Redesigning an antibody interface with a Caldilineaceae ester cyclase

The site on this Caldilineaceae ester cyclase poses a mixed chemical problem. Aromatic and aliphatic side chains on its helices lie near strands and loops that offer backbone hydrogen bonds and charged groups. An antibody Fv must cover the nonpolar surface without stranding the polar groups around it. All structures and binding changes described here come from a computational model's assessment of predicted interfaces, and none is measured.

Target sequence: MSIERTRTVMNRYWSADHGDVSMLADDVVFTLMPTGQESHGPEAVLNTLNEFYRAAFDAGVEPRMTIFDDGHAVFEGTFVGRHVGEFAGIPATGKTVHVPICIIYDVEDEQIKRARVYFELPVLMQQLTATTLPV

Starting Fv: VH: EVQLVESGGGLVKPGGSLKLSCAASGFTFSDQWMSWVRQSPEKRLEWVAEVLDDDSDTYYPDTLTGRFTISRDNAKNTLYLEMTSLRSEDTAMYYCASGKGGFDYWGQGTLVTVSA VL: DIVMTQSPSSLAVSVGEKVTMSCRSSQSYSYPFGGGNFVAWFQQKPGQSPKMLIYWVSKRQSGVPDRFTGSGSGTDFTLTISSVQAEDLAVYYCKQSLPPITFGGGTKLEIK

Predicted structure:
Amino acid sequence: MSIERTRTVMNRYWSADHGDVSMLADDVVFTLMPTGQESHGPEAVLNTLNEFYRAAFDAGVEPRMTIFDDGHAVFEGTFVGRHVGEFAGIPATGKTVHVPICIIYDVEDEQIKRARVYFELPVLMQQLTATTLPV
Amino acid sequence: EVQLVESGGGLVKPGGSLKLSCAASGFTFSDQWMSWVRQSPEKRLEWVAEVLDDDSDTYYPDTLTGRFTISRDNAKNTLYLEMTSLRSEDTAMYYCASGKGGFDYWGQGTLVTVSA
Amino acid sequence: DIVMTQSPSSLAVSVGEKVTMSCRSSQSYSYPFGGGNFVAWFQQKPGQSPKMLIYWVSKRQSGVPDRFTGSGSGTDFTLTISSVQAEDLAVYYCKQSLPPITFGGGTKLEIK
């Protein structure tokens, strides 16, 4: 996989409209690194993405940087969203979160084979549960 | 059929108070987040307040905090907006809207006019 | 606060013409399977309350005709009407959903 082919696959994936998973390999695995949770196959991956971006949070990502290499890509940005559904046992709070994320993608045979999603879970949990202390 | 019907608008003098109501039907009211959105005479839309499933979680823009209070009565399927210290710039059509910031359904509005 | 800027402020077209109007946000958001989840479009006909047309950038609300299409990503979002009808005379607003929830200033569509 050349850098150019890797960039083409990733740009198509990142610009895809709702539910277009044609760039995902049949045996794709996305891993949430803070918890070790794995999503196997395109349907499970889509369900996990919908959970984070639409069900638990109404969210998007503010991009910071992308890096491409032969068969690998890195996306760095900030997950920005509103807590609108249950997450990790916490009912919707309506709070807005800003959580740095880094995602490493492995690309083989013109398809995304793996993604490793890094974020600091304590940062997210603090933003969901923090209270203002009295003066 | 979803219906949202606002009431309680009218003419008030600056510094006055007013309480708006919104009667909801055609959906499970207690499952929905509810909002008030107002439209100025210049047709600008402004989000005013939001309440989650119960009164414990409410949100306001900073400019309205302390003057406006949103509340709901899930037993009566009714949303409220209590407005105090009213100013001329609060003159607007006040709409009740449903959804988690999506505003899927809107009422027909109730007019509030603040004038000396 | 996220500022939503709409353009043009008004336009006039004939029935059957294609119309495109734009909405720009002061913050850039991307979602791997589409545009930002925050953006919706509303139609307000004269004397009526606003009505949702499009949510999540591009998803049509139930009962909205196929001629209405939303698209965009990052900071730039568009509403397109593929073949304008007489009943499309309205002001169109975009909105973003992060508190404080904010609306664009509107685009007034007139029919010649």
């Amino acid at each position: 996989m050349s850098i150019e082919r890797t960039r083409t696959v990733m740009n198509r994936y990142w610009s895809a409209d709702h539910g277009d998973v044609s760039m995902l390999a049949d045996d794709v695995v996305f891993t949430l690194m803070p918890t070790g949770q794995e999503s196997h196959g395109p349907e499970a991956v889509l369900n996990t993405l919908n959970e984070f971006y639409r069900a638990a949070f109404d969210a998007g990502v503010e991009p910071r940087m992308t890096i491409f290499d032969d068969g690998h890509a890195v996306f760095e940005g900030t997950f920005v969203g509103r807590h609108v559904g249950e997450f990790a046992g916490i009912p919707a709070t309506g709070k807005t979160v800003h959580v740095p994320i880094c995602i490493i993608y492995d690309v083989e045979d013109e398809q995304i084979k793996r993604a490793r999603v890094y974020f600091e879970l304590p940062v997210l949990m603090q933003q969901l549960t923090a209270t203002t202390l009295p003066v | 059929e979803v219906q949202l019907v606002e009431s309680g608008g009218g003419l008030v003098k600056p510094g006055g108070s007013l309480k708006l109501s919104c009667a909801a039907s055609g959906f499970t009211f207690s499952d929905q987040w509810m909002s008030w959105v107002r439209q100025s005479p210049e047709k600008r839309l402004e989000w005013v307040a939001e309440v989650l499933d119960d009164d414990s979680d409410t949100y306001y823009p900073d400019t309205l905090t302390g003057r406006f209070t949103i509340s709901r009565d899930n037993a009566k399927n009714t949303l409220y907006l209590e407005m105090t210290s009213l100013r001329s710039e609060d003159t607007a059509m006040y709409y009740c809207a449903s959804g988690k910031g999506g505003f899927d359904y809107w009422g027909q509005g109730t007019l509030v006019t603040v004038s000396a | 606060d996220i500022v939503m800027t709409q353009s043009p402020s008004s336009l006039a077209v004939s029935v059957g013409e294609k119309v495109t109007m734009s909405c720009r946000s002061s913050q850039s958001y991307s979602y791997p399977f589409g545009g930002g989840n925050f953006v919706a479009w509303f139609q307000q006909k004269p004397g009526q309350s606003p009505k949702m047309l499009i949510y999540w950038v591009s998803k049509r609300q139930s009962g909205v005709p196929d001629r209405f299409t939303g698209s965009g990503s990052g900071t730039d979002f568009t509403l397109t009407i593929s073949s304008v009808q007489a009943e499309d005379l309205a002001v169109y607003y975009c909105k973003q959903s992060l508190p404080p929830i904010t609306f664009g200033g509107g685009t007034k569509l007139e029919i010649k």

Numbering is sequential along each chain. Initially, light-chain CDR-L1 lies against the target's helices and the strand around V61, while CDR-L3 and the heavy-chain loops meet target residues between G81 and T96. Each variant is built on and compared with the current lead, at first the starting Fv.

1. Heavy-chain Y59F is paired with light-chain Y29M. The former tyrosine hydrogen-bonds to the backbone of target T93 and rests on G94; the latter contacts target E62 and V80. The predicted call is sharply reduced binding. The variant cannot be placed reliably, so its contacts are unknown. Losing either the hydrogen-bonding hydroxyl or the light-chain ring could be responsible.

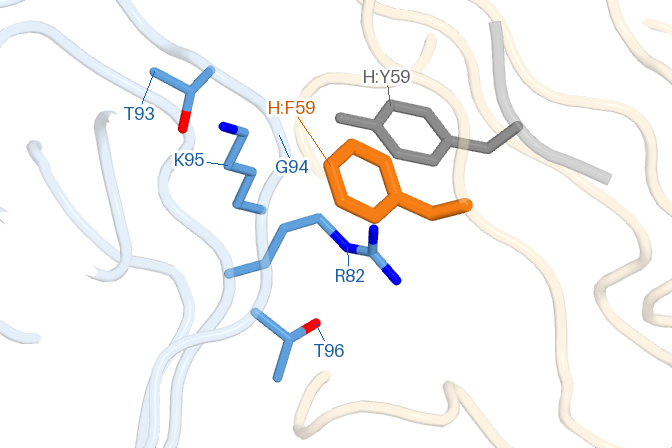
Heavy-chain Y59F near target T93 and G94, with the old side chain gray, the new one orange and target residues blue. Dashes in these pictures mark polar contacts in a single prediction; the text counts only contacts that most of the models share.

2. Light-chain L98H replaces a leucine lying against target G81 and T96. The variant probably binds much worse. No dependable binding geometry emerges. Since this mutation stands alone, the position appears sensitive, perhaps because a flat, polar imidazole fits poorly where leucine sits.

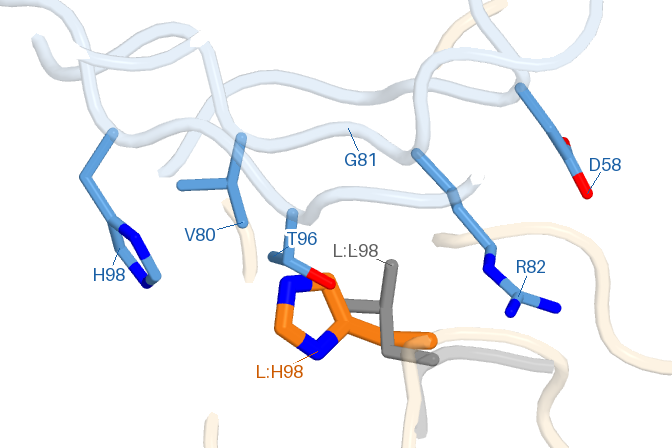
Light-chain L98H, overlaid on the earlier pose, near target G81, R82 and T96.

3. Heavy-chain E50Y accompanies light-chain Y31R and P32W. The glutamate forms a salt bridge with target R82, and both light-chain residues touch target Y53. With these mutations, predicted binding weakens greatly. The model finds no convincing complex. Removing the charge pair and crowding CDR-L1 are both plausible causes.

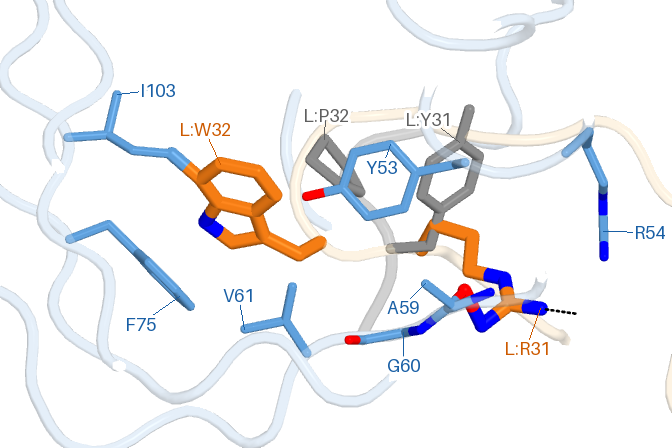
Light-chain P32W and Y31R near target Y53, R54 and V61.

4. Light-chain F33M and G35L alter CDR-L1. The phenylalanine contacts target Y13, D20, V21, L46 and L49 and shares a backbone hydrogen bond with H18; the glycine has no steady partner. Predicted binding is improved, and this variant becomes the current lead. The methionine gives up target D20, reaches M23 and L24, and adds a backbone bond with Y13. The leucine covers target H18, L46, L49 and R54. The backbones of light-chain G34 and L35 now hydrogen-bond to target R54, and light-chain P32 gains target L49. Fuller burial of the nonpolar helical surface probably helps, although neither mutation can be credited alone.

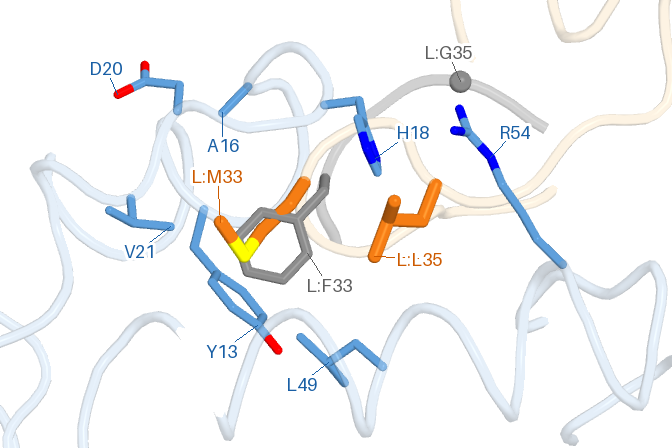
Light-chain F33M and G35L near target Y13, H18, V21, L49 and R54.

5. Heavy-chain E50R reverses the charge facing target R82, while light-chain F38V shrinks a residue touching target A59. Judged against the current lead, the pair confers greatly diminished predicted binding. Its placement is unresolved. Repulsion between the two arginines is a reasonable, unproven explanation.

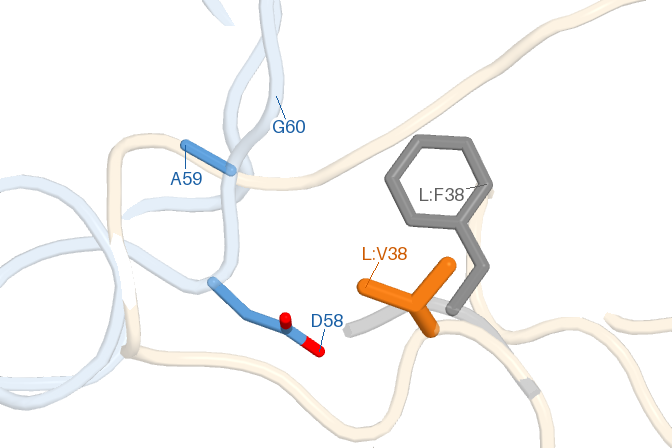
Light-chain F38V, overlaid on the earlier pose, beside target D58, A59 and G60.

6. Light-chain F38P alone replaces the ring that touches target A59. The variant is predicted to be about as able to bind, and the current lead stays. Proline makes no lasting target contact, so the ring seems dispensable. This points toward heavy-chain E50R as the cause of the previous loss, though valine is not tested alone.

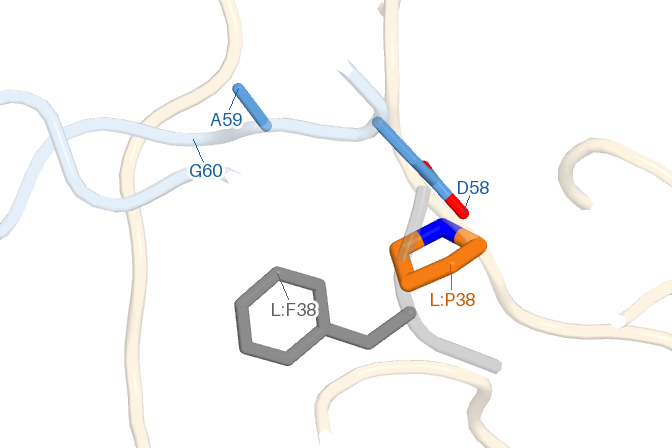
Light-chain F38P beside target D58, A59 and G60.

7. Light-chain Y29F and P32L come together. In the current lead, the tyrosine lies along target G60, V61, E62 and V80, and the proline sits among target Y13, W14, L49 and Y53. The prediction is a large reduction in binding. No trustworthy pose results. Proline's compact ring may both fit this aromatic cluster and shape the loop, but the missing tyrosine hydroxyl could also matter.

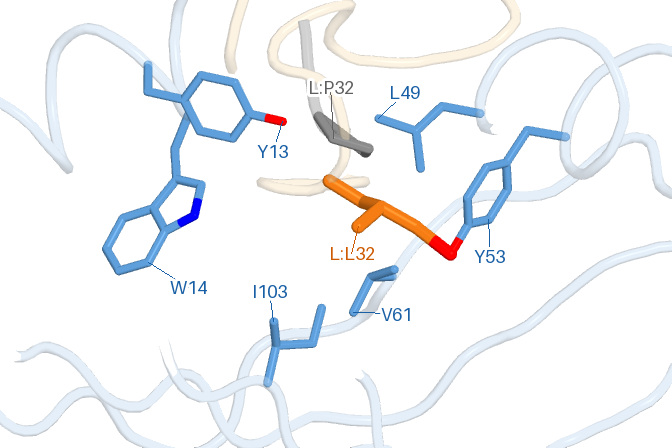
Light-chain P32L among target Y13, W14, L49 and Y53.

8. Heavy-chain L52F joins light-chain S30D and I101D. The leucine touches target T93, the serine touches target W14 and pairs with the V61 backbone, and the isoleucine has no steady target contact. This variant probably binds far worse. Its contacts cannot be assigned. Burying a carboxylate beside target W14 could be costly, as could either other change.

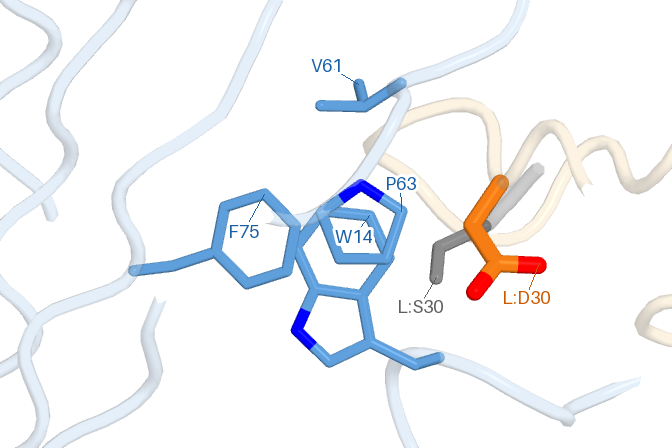
Light-chain S30D, overlaid on the earlier pose, near target W14, V61, P63 and F75.

9. Light-chain S28R, G36Q and L98Y enlarge residues that only graze the target: the serine at E62 and P63, the glycine at Y53 and A59, and the leucine around G81 and T96. With these, modelled binding weakens severely. No reliable complex forms in the model. The faint original contacts do not explain this; space or loop shape may be limiting.

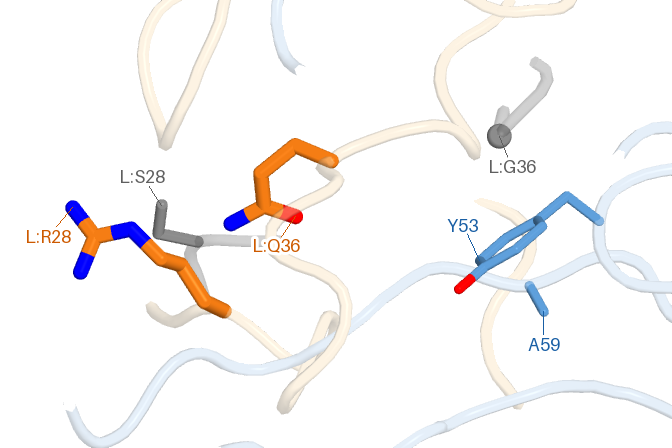
Light-chain S28R and G36Q, overlaid on the earlier pose, with target Y53 and A59.

10. Light-chain G36A adds a methyl group where glycine brushes target Y53 and A59, and light-chain P99D replaces a proline resting on target R82. Predicted binding is heavily impaired. The pose is uncertain, so there is no evidence that aspartate pairs with the arginine. The loop may need glycine's conformational freedom, or the contact with target R82 may need nonpolar surface.

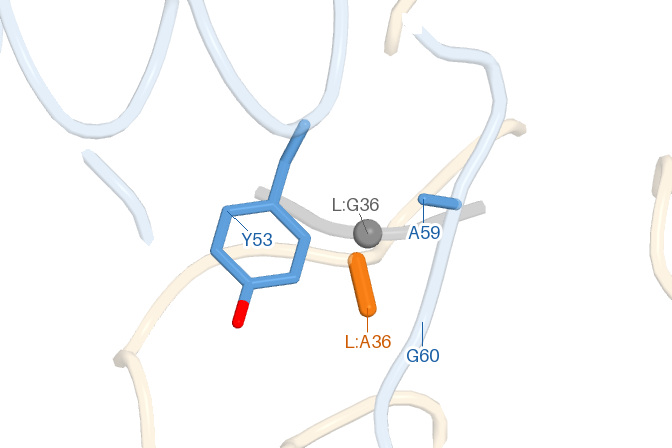
Light-chain G36A near target Y53, A59 and G60.

11. Heavy-chain L52R and Y59Q are combined with light-chain M33Q. The heavy-chain residues engage target T93 and G94, while the methionine lies among target Y13, V21, M23, L24, L46 and L49. Against the current lead, the set confers much lower predicted binding. No credible arrangement is found. An amide probably suits methionine's oily surroundings poorly, but the heavy-chain changes confound that reading.

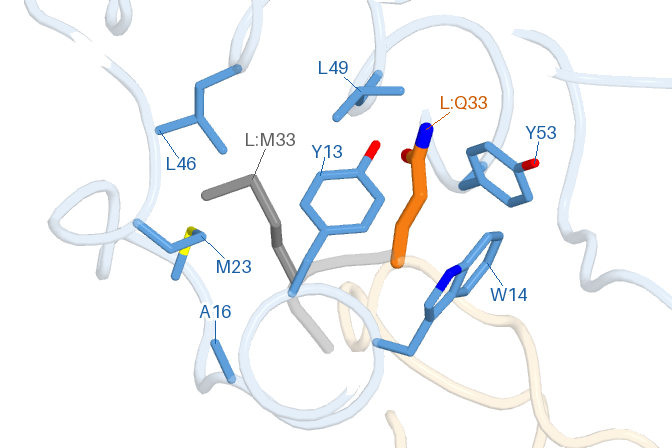
Light-chain M33Q, overlaid on the earlier pose, near target Y13, M23, L46 and L49.

12. Light-chain Y31F and L35P change a tyrosine now resting on target A59 and G60 and a leucine contacting target H18, L46, L49 and R54. The variant is expected to be far less able to bind. It has no well-defined pose. Proline could distort the backbone that hydrogen-bonds to target R54 and cover less of the helix; the hydroxyl's role remains unresolved.

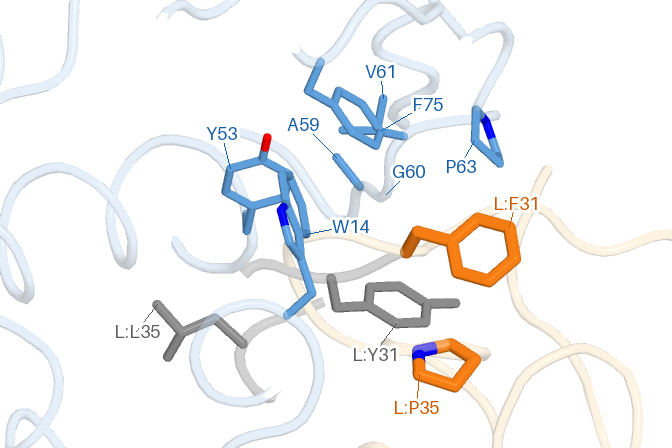
Light-chain L35P and Y31F, overlaid on the earlier pose, with target Y53, A59 and G60.

13. Light-chain Y29N, Y31K and P32G replace rings that meet the target strand from A59 to E62, along with V80 and the cluster around W14. The predicted call is a steep drop in binding. The model cannot settle on a placement. Lost ring surface and a floppier loop are likely contributors.

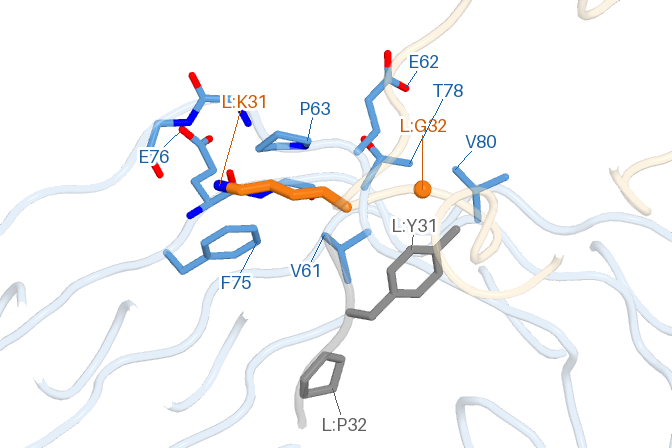
Light-chain Y31K and P32G, overlaid on the earlier pose, near target V61, E62 and F75.

14. Light-chain G34R, L35D and L98H are introduced together. The glycine backbone bonds to target A16 and R54, the first leucine covers target L46 and L49, and the second skims the region around target G81. The variant probably binds much worse. Its geometry is indeterminate. The histidine, already unfavorable alone, may suffice, so the cost of the new charges is unknown.

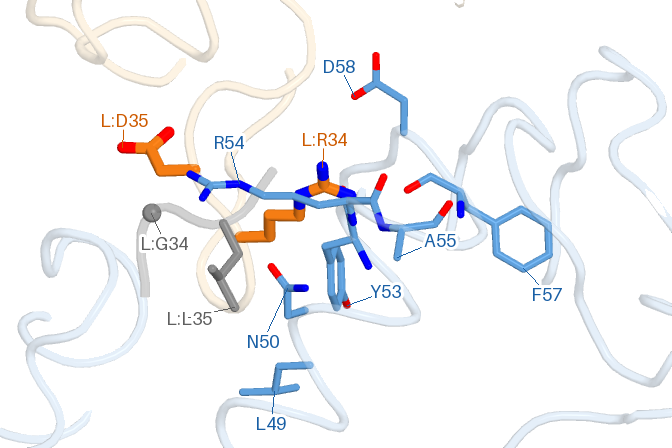
Light-chain G34R and L35D, overlaid on the earlier pose, near target L49, N50, Y53 and R54.

15. Light-chain G36L and L98V alter residues in glancing contact with target Y53 and A59, and with target G81 and T96, respectively. With this pair, predicted binding falls markedly. No pose is well supported. Both changes give nonpolar side chains, suggesting that shape or backbone geometry matters at one or both positions.

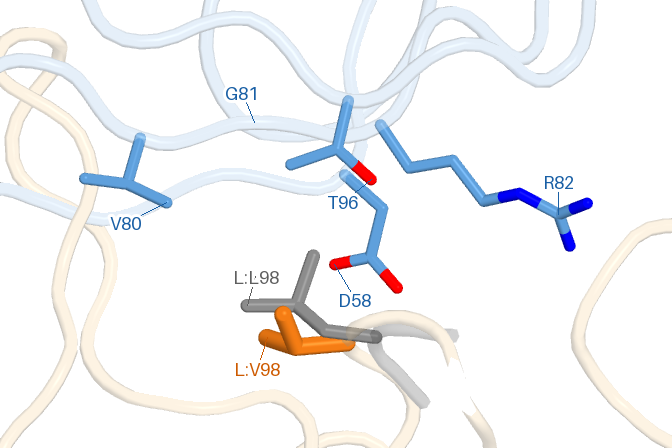
Light-chain L98V, overlaid on the earlier pose, near target G81, R82 and T96.

16. Light-chain S30V, M33L and F38P change the serine beside target W14 and V61, the methionine among target Y13, M23, L46 and L49, and the phenylalanine on target A59. Predicted binding is improved, making this the current lead. Valine keeps the backbone bond with target V61 and contacts W14, V61, P63 and F75. Leucine retains target Y13, including its backbone bond, plus M23, L46 and L49, but loses V21, L24 and the H18 bond. Proline has no steady contact, and heavy-chain W33 loses a contact with target R82. Since F38P alone is predicted to be neutral, valine's added nonpolar surface is an attractive explanation, although leucine may contribute.

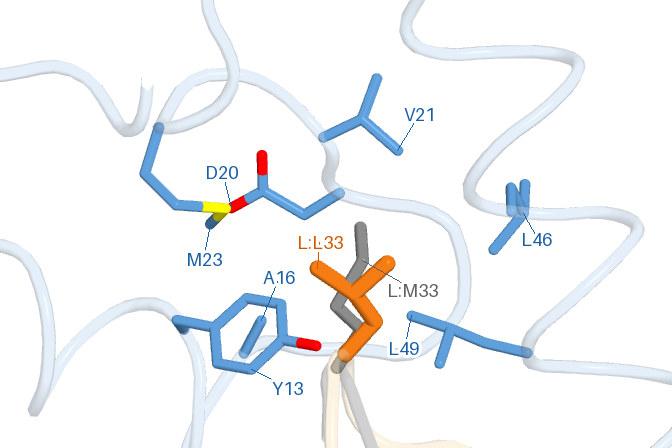
Light-chain M33L near target Y13, M23, L46 and L49.

17. Light-chain P99L replaces the proline lying against target R82. Compared with the current lead, it confers improved predicted binding and is carried forward. Leucine keeps that contact, and neighboring light-chain L98 settles against target G81. It may fit the arginine's aliphatic stem better or let CDR-L3 relax; the small contact change does not distinguish these.

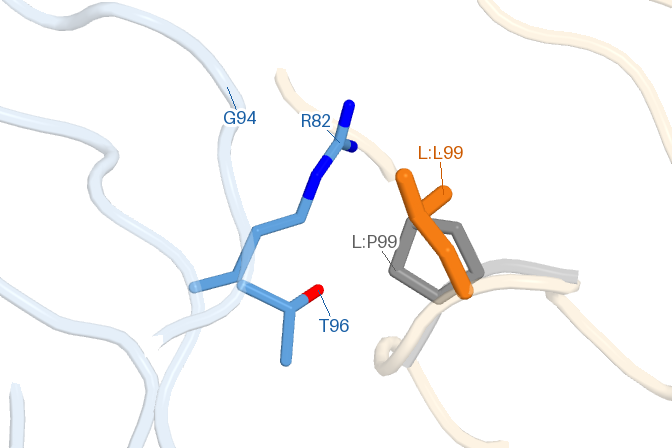
Light-chain P99L near target R82, G94 and T96.

Variant 17 is the best design overall, with a confidently modelled interface and far better predicted binding than the starting Fv. It carries light-chain S30V, F33L, G35L, F38P and P99L, and its heavy chain is unchanged.

Final Fv: VH: EVQLVESGGGLVKPGGSLKLSCAASGFTFSDQWMSWVRQSPEKRLEWVAEVLDDDSDTYYPDTLTGRFTISRDNAKNTLYLEMTSLRSEDTAMYYCASGKGGFDYWGQGTLVTVSA VL: DIVMTQSPSSLAVSVGEKVTMSCRSSQSYVYPLGLGNPVAWFQQKPGQSPKMLIYWVSKRQSGVPDRFTGSGSGTDFTLTISSVQAEDLAVYYCKQSLLPITFGGGTKLEIK

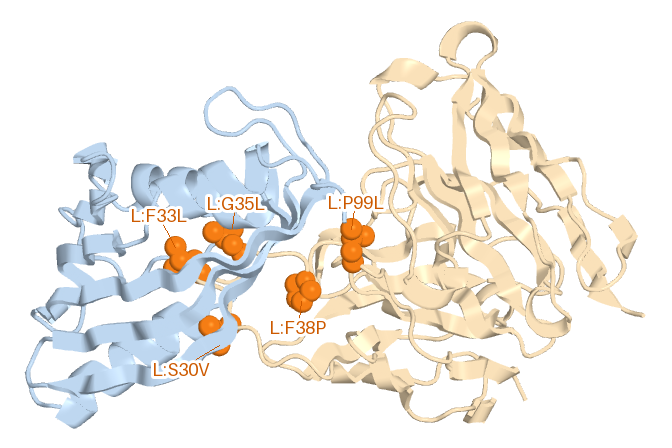
The final complex, with the target pale blue, the binder pale orange and side chains that differ from the start as orange spheres.

For this target, the predictions favor a CDR-L1 that presents aliphatic side chains while keeping its backbone hydrogen bonds to target Y13, R54 and V61. Light-chain V30 meets target W14 and F75, light-chain L33 and L35 cover target L46 and L49, and light-chain P32 nestles by target Y13 and Y53. Light-chain Y29 and Y31 line the target strand, whereas light-chain position 38 needs no ring. Around target G81 and R82, the predictions favor leucines at light-chain 98 and 99, with heavy-chain E50 supplying the countercharge. Heavy-chain W33, L52, Y59 and K100 hold target V84 and the stretch from A92 to G94.

The clearest substitution to avoid is histidine at light-chain 98. The predictions also discourage polar or charged side chains at light-chain 30, 33 and 35, replacing light-chain P32 or G36, and removing heavy-chain E50 or Y59, although these cautions rest on combined mutations whose individual effects are unknown.